A tyrosine on a beta strand sits at the heart of this site on a Crp/Fnr family transcriptional regulator from Actinomycetes. The binder that gathers around it is a nanobody of 122 residues.

Target sequence: MDRLSPEERTELLTLAPPSPKQAGEPLIYQGDRDRSEVYLLRSVPGQRHTACVKVTAYLESGGAAMLGIRVSGDVVGELAALRRVPRSAMVTTCSPMLVHAIRAQAFTDFLDRHPAAWNALARMIADRLDWANRRRTDFAQFSVPVRVANVLVEISGRHGVDRADGKRDLGVDLTHEEIANLVGARKDAVFKAIRRFKDLELIDPGHRRKLVIDPIGLAKFR

Starting nanobody: QVQLQESGGGLVQAGGSLRLSCAASGNIRGIIQTGWYRQAPGKEREFVAGIFVGGYTMYADSVKGRFTISRDNAKNTVYLQMNSLKPEDTAVYYCAVILLGARPSYGAQYYWGQGTQVTVSS

Co-folded model of the target and the binder:
Amino acid sequence: MDRLSPEERTELLTLAPPSPKQAGEPLIYQGDRDRSEVYLLRSVPGQRHTACVKVTAYLESGGAAMLGIRVSGDVVGELAALRRVPRSAMVTTCSPMLVHAIRAQAFTDFLDRHPAAWNALARMIADRLDWANRRRTDFAQFSVPVRVANVLVEISGRHGVDRADGKRDLGVDLTHEEIANLVGARKDAVFKAIRRFKDLELIDPGHRRKLVIDPIGLAKFR
Amino acid sequence: QVQLQESGGGLVQAGGSLRLSCAASGNIRGIIQTGWYRQAPGKEREFVAGIFVGGYTMYADSVKGRFTISRDNAKNTVYLQMNSLKPEDTAVYYCAVILLGARPSYGAQYYWGQGTQVTVSS
């Protein structure tokens, strides 16, 4: 929703008061049928952290799929508001942030008043669909190391911070299990891929929990 | 630092019932799901049932209609009511919680109990 005019953005922000959230808090519980609020995510003014949430579906197979990462200016929970379906996934914070919990009717009324806001929402949904399609087509054609390389490059391009040495901070902290859930792989296969990338200096070996990557080198990995 | 205490396993005849309990203690803040898994000898551990903090439940196809997961409103204890038990249900049953992790990723982590044996005789 950062693609709105300043006037539209100001109106959107007045639809609900901001509520501070800490990192590691659930915002949306998978399977919830009672709540349909749309959550607008904002970074806390004056802080370096970008607002970040992780979207994870837990499966009847006992596994999990990470459906994406959402950041400042994004909305989450819009499908329940628009389609009247139960919450499809867990949404949990991975940074401190401000959240506006907007009633479904207030959100849809805002969209109806502002065709440009409908356009911005449609583009956001299309971008999420494109991302999901790439995960599906990558799964159909590439090995685990290539899928991990692709998703890390893509995440770094959306959320990363360029460093002076030509490498890129990923911008999001991911565990090996979360990377496995993003690409549809076993945790041990992801561990091997990450170790291989560190050996090739495509990922900085300095931190196990913080990913600093060579985005050009990883993009060429086959 | 979460501790899980399982109970309720044992020997039962086919068609019988058992009720498993999983009591959680210690640092239970951030639990988003409590579930039951099982592992028969020579087989991989498989999901049986799970309950989210908000009350949503999930079941493996093999147990739907026979098993019911529930949570005590006093909290910290999750039950698995197992009815119409079959010899194929014989396994070690493990309680597990999915707990939101610590910084920097805050990624969810699985914590496992010790397991309780369920044996269904024919």

Every structure and binding outcome here is a computer prediction rather than a measurement. Numbering runs sequentially along each chain, without an antibody scheme.

That tyrosine is target Y58, and the nanobody meets it with I32 from CDR1, F52 and M58 from CDR2, and I98 from CDR3. Further along, CDR3 reaches target K54, D173 and the loop around G24, while the framework lies against target E60. The starting design is the current lead at the outset, and each variant is built on and compared with the lead of the moment.

## Variant 1: V53Y/Y110H

Q: Is V53Y/Y110H predicted to improve on the current lead?

A: No, it is a large step backward. In the lead, CDR2's V53 rests against target Y29, and CDR3's Y110 grazes target Y58, G62 and E177. The variant cannot be placed reliably on the target, and with both mutations made together, neither can take the blame alone.

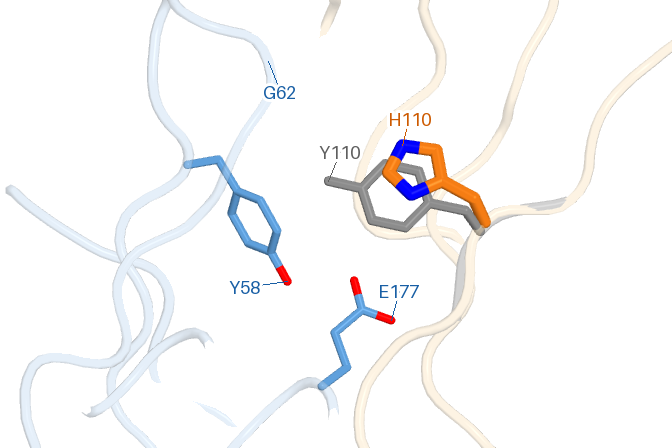
Y110H is overlaid on the earlier pose, with the old side chain gray, the new one orange, and target Y58, G62 and E177 blue. Only one of the repeated predictions is pictured each time, with dashes for its possible hydrogen bonds; the text goes by what most predictions agree on, which may be fewer bonds.

## Variant 2: Y110F

Q: Is Y110F something I'd regret ordering?

A: Probably, since predicted binding gets far worse. Phenylalanine keeps the ring of binder Y110 and drops only its hydroxyl, yet no convincing complex emerges. That suggests the hydroxyl matters, although the tyrosine's faint contacts don't explain so large a loss.

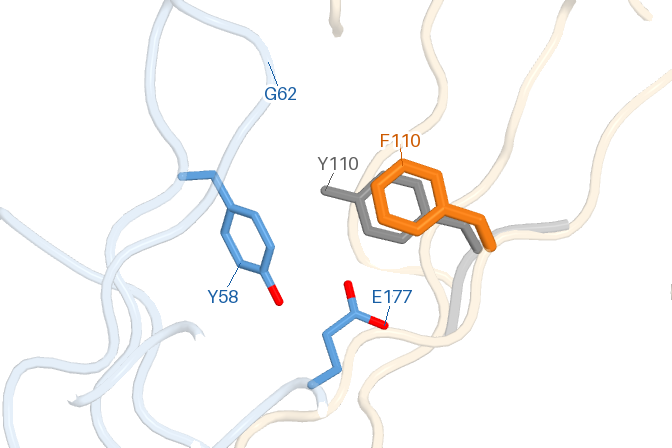
Y110F is laid onto the earlier pose beside target Y58, G62 and E177.

## Variant 3: R103K/Y106T

Q: Is R103K/Y106T expected to bind better than the current lead, worse, or the same?

A: Worse. In the lead's CDR3, R103 only brushes target R209, whereas Y106 lies against target A23, G24 and C94. The variant's position is uncertain. Lysine preserves the charge while threonine gives up a broad ring, so Y106T is the likelier cause, though this pair cannot establish that.

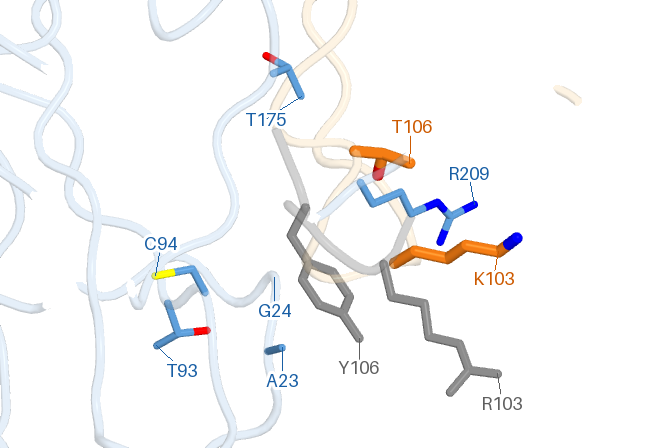
R103K/Y106T appears with target residues including A23, G24, C94 and R209.

## Variant 4: Y106W

Q: Is Y106W likely to hurt the interaction?

A: Yes, it is predicted to hurt badly. Tryptophan keeps this CDR3 position aromatic, but the nanobody no longer finds a dependable fit. The bulkier ring may not suit the surface at target A23, G24 and C94, or the tyrosine hydroxyl may be missed.

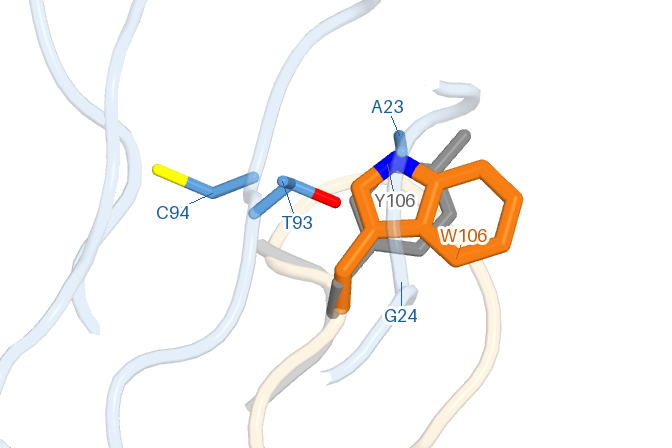
Y106W is shown beside target A23, G24, T93 and C94.

## Variant 5: S105R

Q: Suppose S105R were present. Would the nanobody be a poorer binder?

A: Yes, a poorer one, by prediction. S105 in CDR3 hydrogen-bonds through its backbone to target K54 and sits against target D173. Arginine might look like a partner for that aspartate, but it yields no trustworthy pose. Its length, or its positive charge near the lysine, may disturb the close backbone approach.

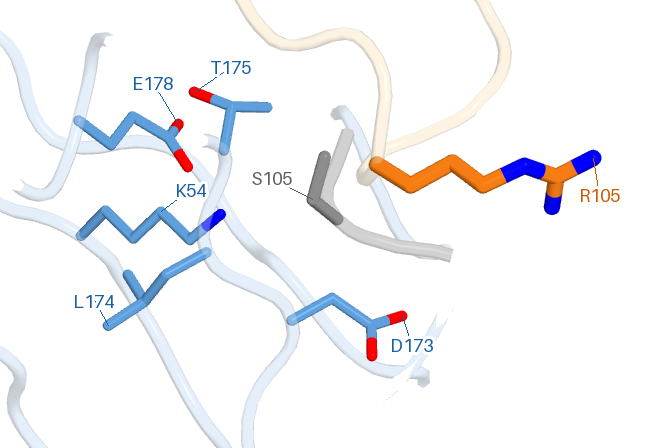
S105R is shown with target K54, D173, L174, T175 and E178.

## Variant 6: Y110I

Q: Does Y110I come out as a predicted improvement?

A: No, it is a big step back. Isoleucine replaces the CDR3 tyrosine near target Y58, G62 and E177 with a branched hydrocarbon, leaving the complex unresolved. Together with Y110F, this suggests that being hydrophobic is not enough here.

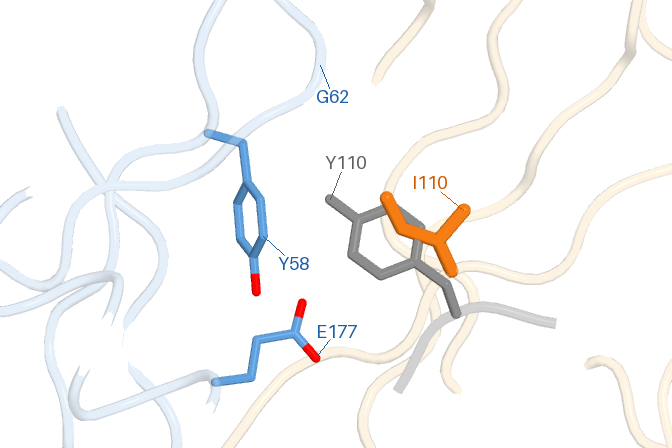
Y110I appears alongside target Y58, G62 and E177.

## Variant 7: F52L

Q: Would I regret ordering F52L?

A: No, it improves predicted binding. Leucine at this CDR2 position meets the same target residues as phenylalanine: Q30, Y58 and M90. The gains lie elsewhere, as binder Y37 hydrogen-bonds to the backbone of target G62, binder V53 reaches target M90, and binder L100 reaches target G24. A smaller hydrophobic side chain may let its neighbors settle closer. F52L becomes the current lead.

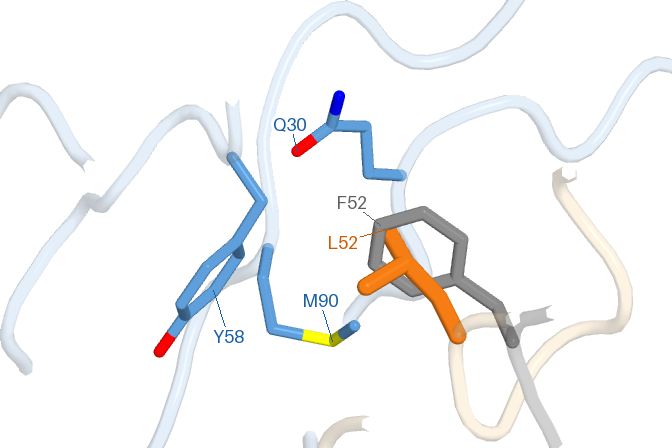
F52L is shown against target Q30, Y58 and M90.

## Variant 8: I98M

Q: Is modelled binding better, worse or the same with I98M?

A: Far worse. I98, near the start of CDR3, presses against target Y58. Methionine is also hydrophobic, but longer and more flexible, and it leaves the nanobody without a clear placement. The compact, branched shape of isoleucine seems to matter.

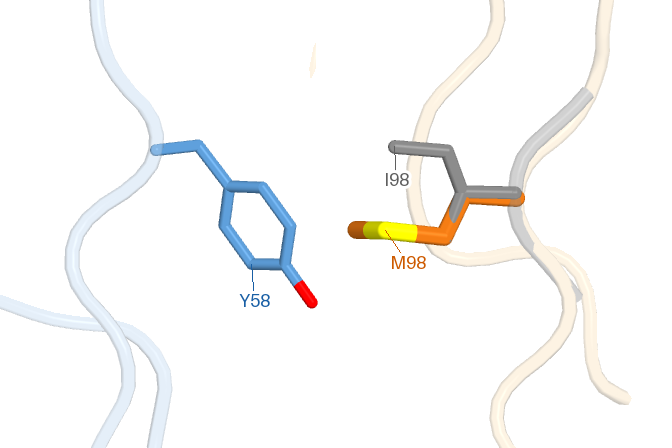
I98M is superimposed on the earlier pose next to target Y58.

## Variant 9: I98D

Q: Should we expect I98D to harm the interaction?

A: Yes, the predicted harm is severe. The hydrophobic contact with target Y58 gives way to an uncertain complex. Aspartate is shorter than isoleucine and charged, so it would probably pay to shed its water while covering the ring poorly.

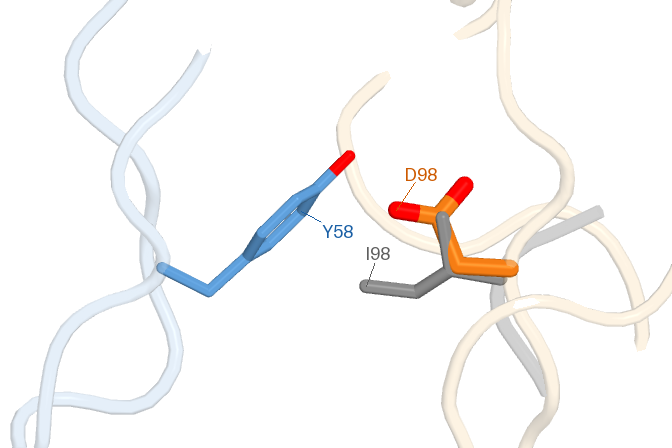
I98D is laid onto the earlier pose next to target Y58.

## Variant 10: P104G

Q: With P104G in place, would this be a poorer binder?

A: Yes, it is computed to be much poorer. Binder P104 leans on target D173, and no reliable pose survives the swap. Proline restricts the backbone while glycine frees it, so the mutation may cost CDR3 its shape as well as a contact.

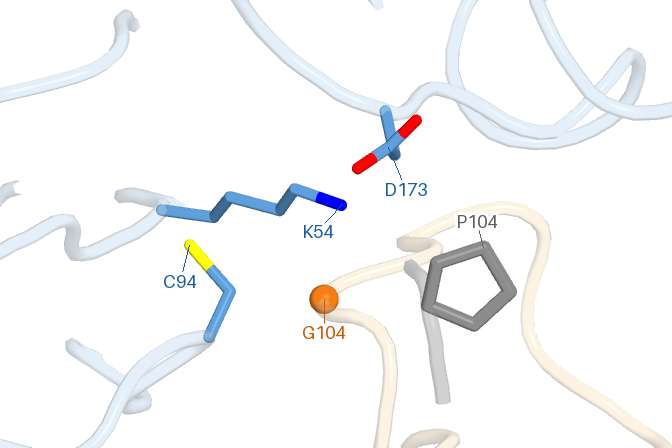
P104G is overlaid on the earlier pose with target K54, C94 and D173.

## Variant 11: G107L

Q: Is G107L predicted to beat the current lead?

A: No, it falls far behind. G107 in CDR3 just skims target T175 and E178, and the leucine variant has no settled position. There may be no room for a side chain, or the loop may need a bend that glycine makes easily.

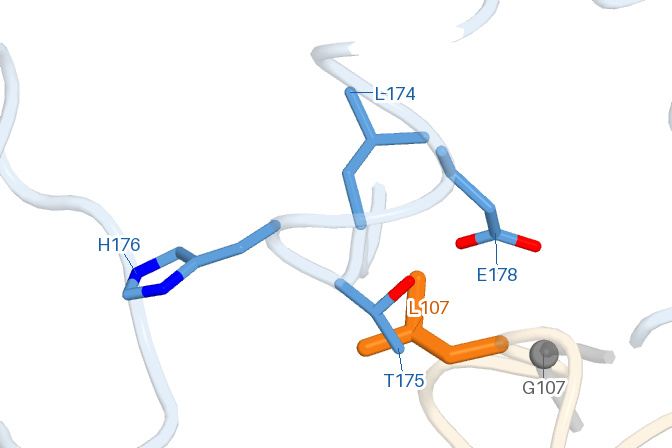
G107L is set onto the earlier pose near target L174, T175, H176 and E178.

## Variant 12: A102Y

Q: Would A102Y be an order to regret?

A: Probably, as computed binding drops sharply. A102 in CDR3 has no lasting contact with the target, and the tyrosine variant cannot be placed with confidence, so contacts don't explain the result. A bulky ring might disturb how the loop folds.

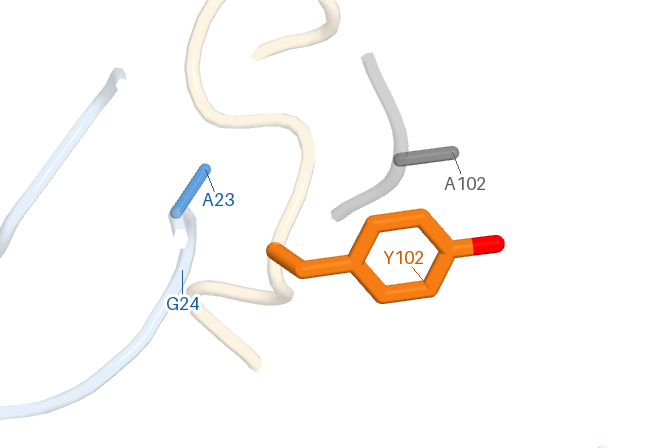
A102Y is overlaid on the earlier pose near target A23 and G24.

## Variant 13: L52F/V53G

Q: Does L52F/V53G leave predicted binding better, worse or the same?

A: Far better. The restored F52 still meets target Q30, Y58 and M90. Next to it in CDR2, valine's contacts with target Y29 and M90 shrink to glycine's light touch on Y29. Binder L100 gains a contact with target P26, while binder F47 loses one with target S61 and binder Y110 loses a hydrogen bond to the backbone of target G62.

This variant becomes the current lead. It differs from the start only by V53G, which points to glycine as the useful change, perhaps because it gives CDR2 room or freedom to seat the ring. Leucine beside that glycine is untested.

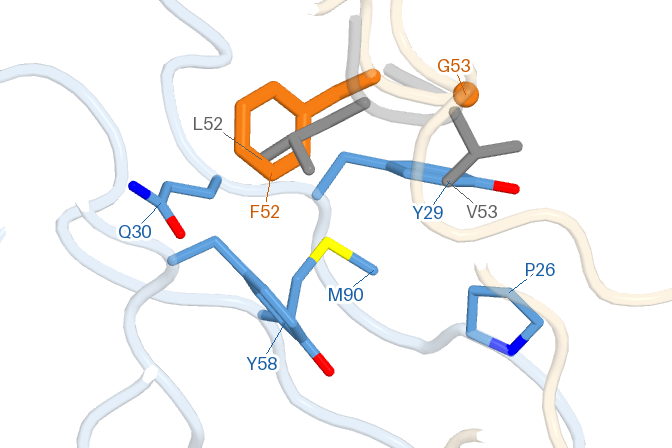
L52F/V53G is shown with target P26, Y29, Q30, Y58 and M90.

## Variant 14: S105T

Q: Is S105T likely to weaken the interaction?

A: No, it is predicted to stay about the same. Threonine keeps CDR3's backbone hydrogen bond to target K54 and its contact with D173, and also reaches target L174 and T175. A small polar residue seems sufficient, since the extra contacts bring no clear benefit. The lead keeps serine.

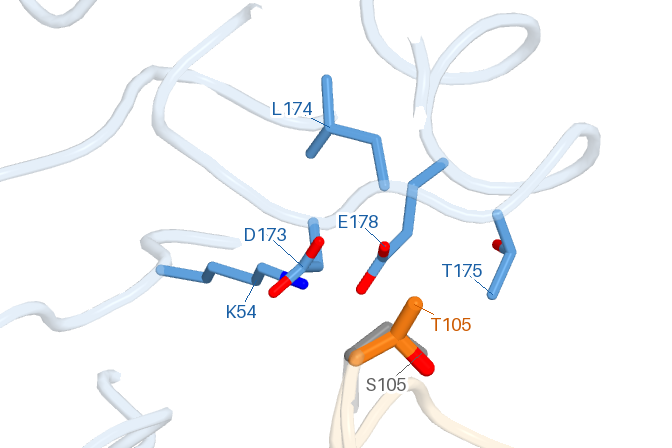
S105T appears among target K54, D173, L174, T175 and E178.

## Variant 15: A102Y/Y106P

Q: Suppose the lead carried A102Y/Y106P. Would it bind less well?

A: Yes, far less well in the prediction. Binder position 102 still makes no stable contact. Proline at 106 gives up target A23, G24 and C94, and only grazes D173 and T175. Binder L100 also loses target E25 and P26, and binder P104 loses target D173, although binder A108 gains a backbone hydrogen bond to target E178.

CDR3 appears to shift as a whole. Since A102Y is damaging by itself in the previous lead, the loss cannot be pinned on proline alone.

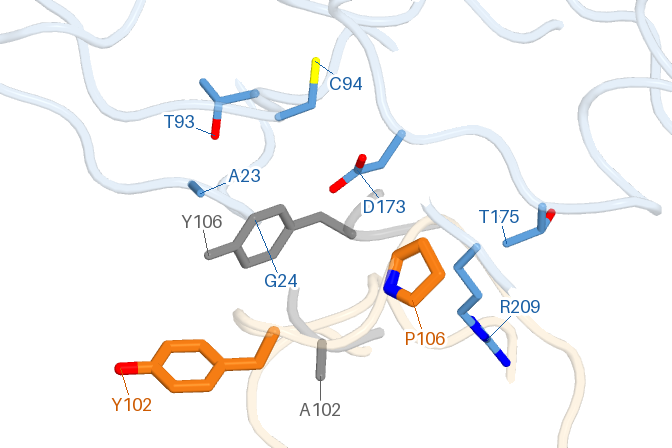
A102Y/Y106P is shown with target residues including A23, G24, C94, D173 and T175.

## Variant 16: Y56G

Q: Is Y56G a predicted improvement on the current lead?

A: Yes, an improvement. Y56 in CDR2 lies against target Q30 and G31, which glycine hardly reaches. The reduced contact doesn't explain the gain, though a less bulky, more flexible CDR2 may suit this target loop. Y56G joins V53G in the current lead.

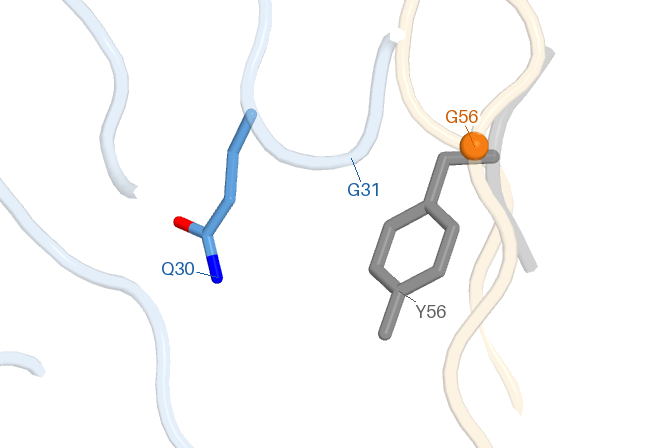
Y56G is shown beside target Q30 and G31.

## Variant 17: F52S/L100K

Q: Would I be sorry to have ordered F52S/L100K?

A: Probably, because modelled binding is much worse. In the lead, F52 covers target Q30, Y58 and M90, while L100 spans target G24, E25, P26 and T92. Serine removes a ring from CDR2, lysine puts a charge in CDR3, and no credible pose remains. Either loss of hydrophobic contact could be responsible.

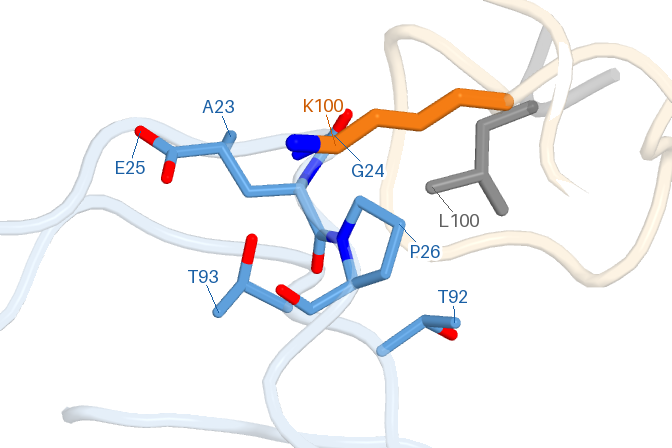
L100K is laid onto the earlier pose near target residues including G24, E25, P26 and T92.

## What this target wants

The best design overall carries V53G/Y56G. It is predicted to bind far better than the start, with a confidently modelled interface.

Final nanobody: QVQLQESGGGLVQAGGSLRLSCAASGNIRGIIQTGWYRQAPGKEREFVAGIFGGGGTMYADSVKGRFTISRDNAKNTVYLQMNSLKPEDTAVYYCAVILLGARPSYGAQYYWGQGTQVTVSS

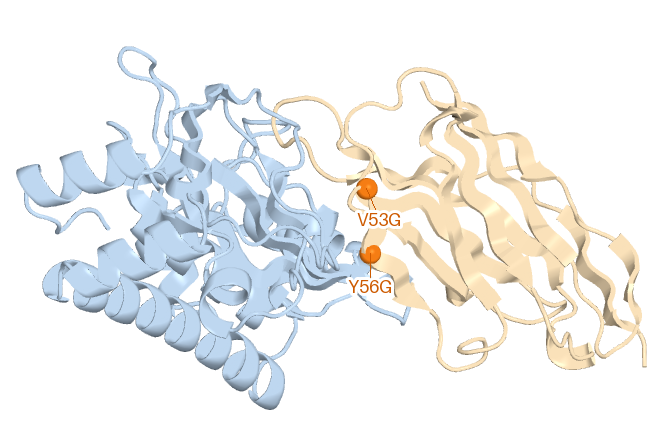
The whole final complex shows the target in pale blue and the binder in pale orange, with orange spheres marking V53G and Y56G.

The predictions favor a hydrophobic cluster around target Y58, made of binder I32, F52, M58 and I98, with I32 and F52 also covering target M90. Position 52 accepts phenylalanine or leucine, while at 98 neither methionine nor aspartate can replace isoleucine. In the framework, F47 touches target E60 and G62, and K64 forms a salt bridge with E60 despite the like charge of binder D61 nearby. Those framework positions are untested.

Along CDR3, the predictions favor the original residues: leucine at 100 against the target's G24 to P26 loop, proline at 104 against target D173, a small serine or threonine at 105 by target K54, and tyrosine at 106 against target A23, G24 and C94. They argue against bulk at 102 or 107, arginine at 105, and even conservative aromatic swaps at 106 or 110.

In CDR2, they favor glycine at 53 and 56, facing the target's Y29 to G31 loop. Contact alone is therefore an unreliable guide to what to keep: predicted binding improves without those two contacting side chains, yet falls steeply when the lightly engaged G107 or Y110 is replaced.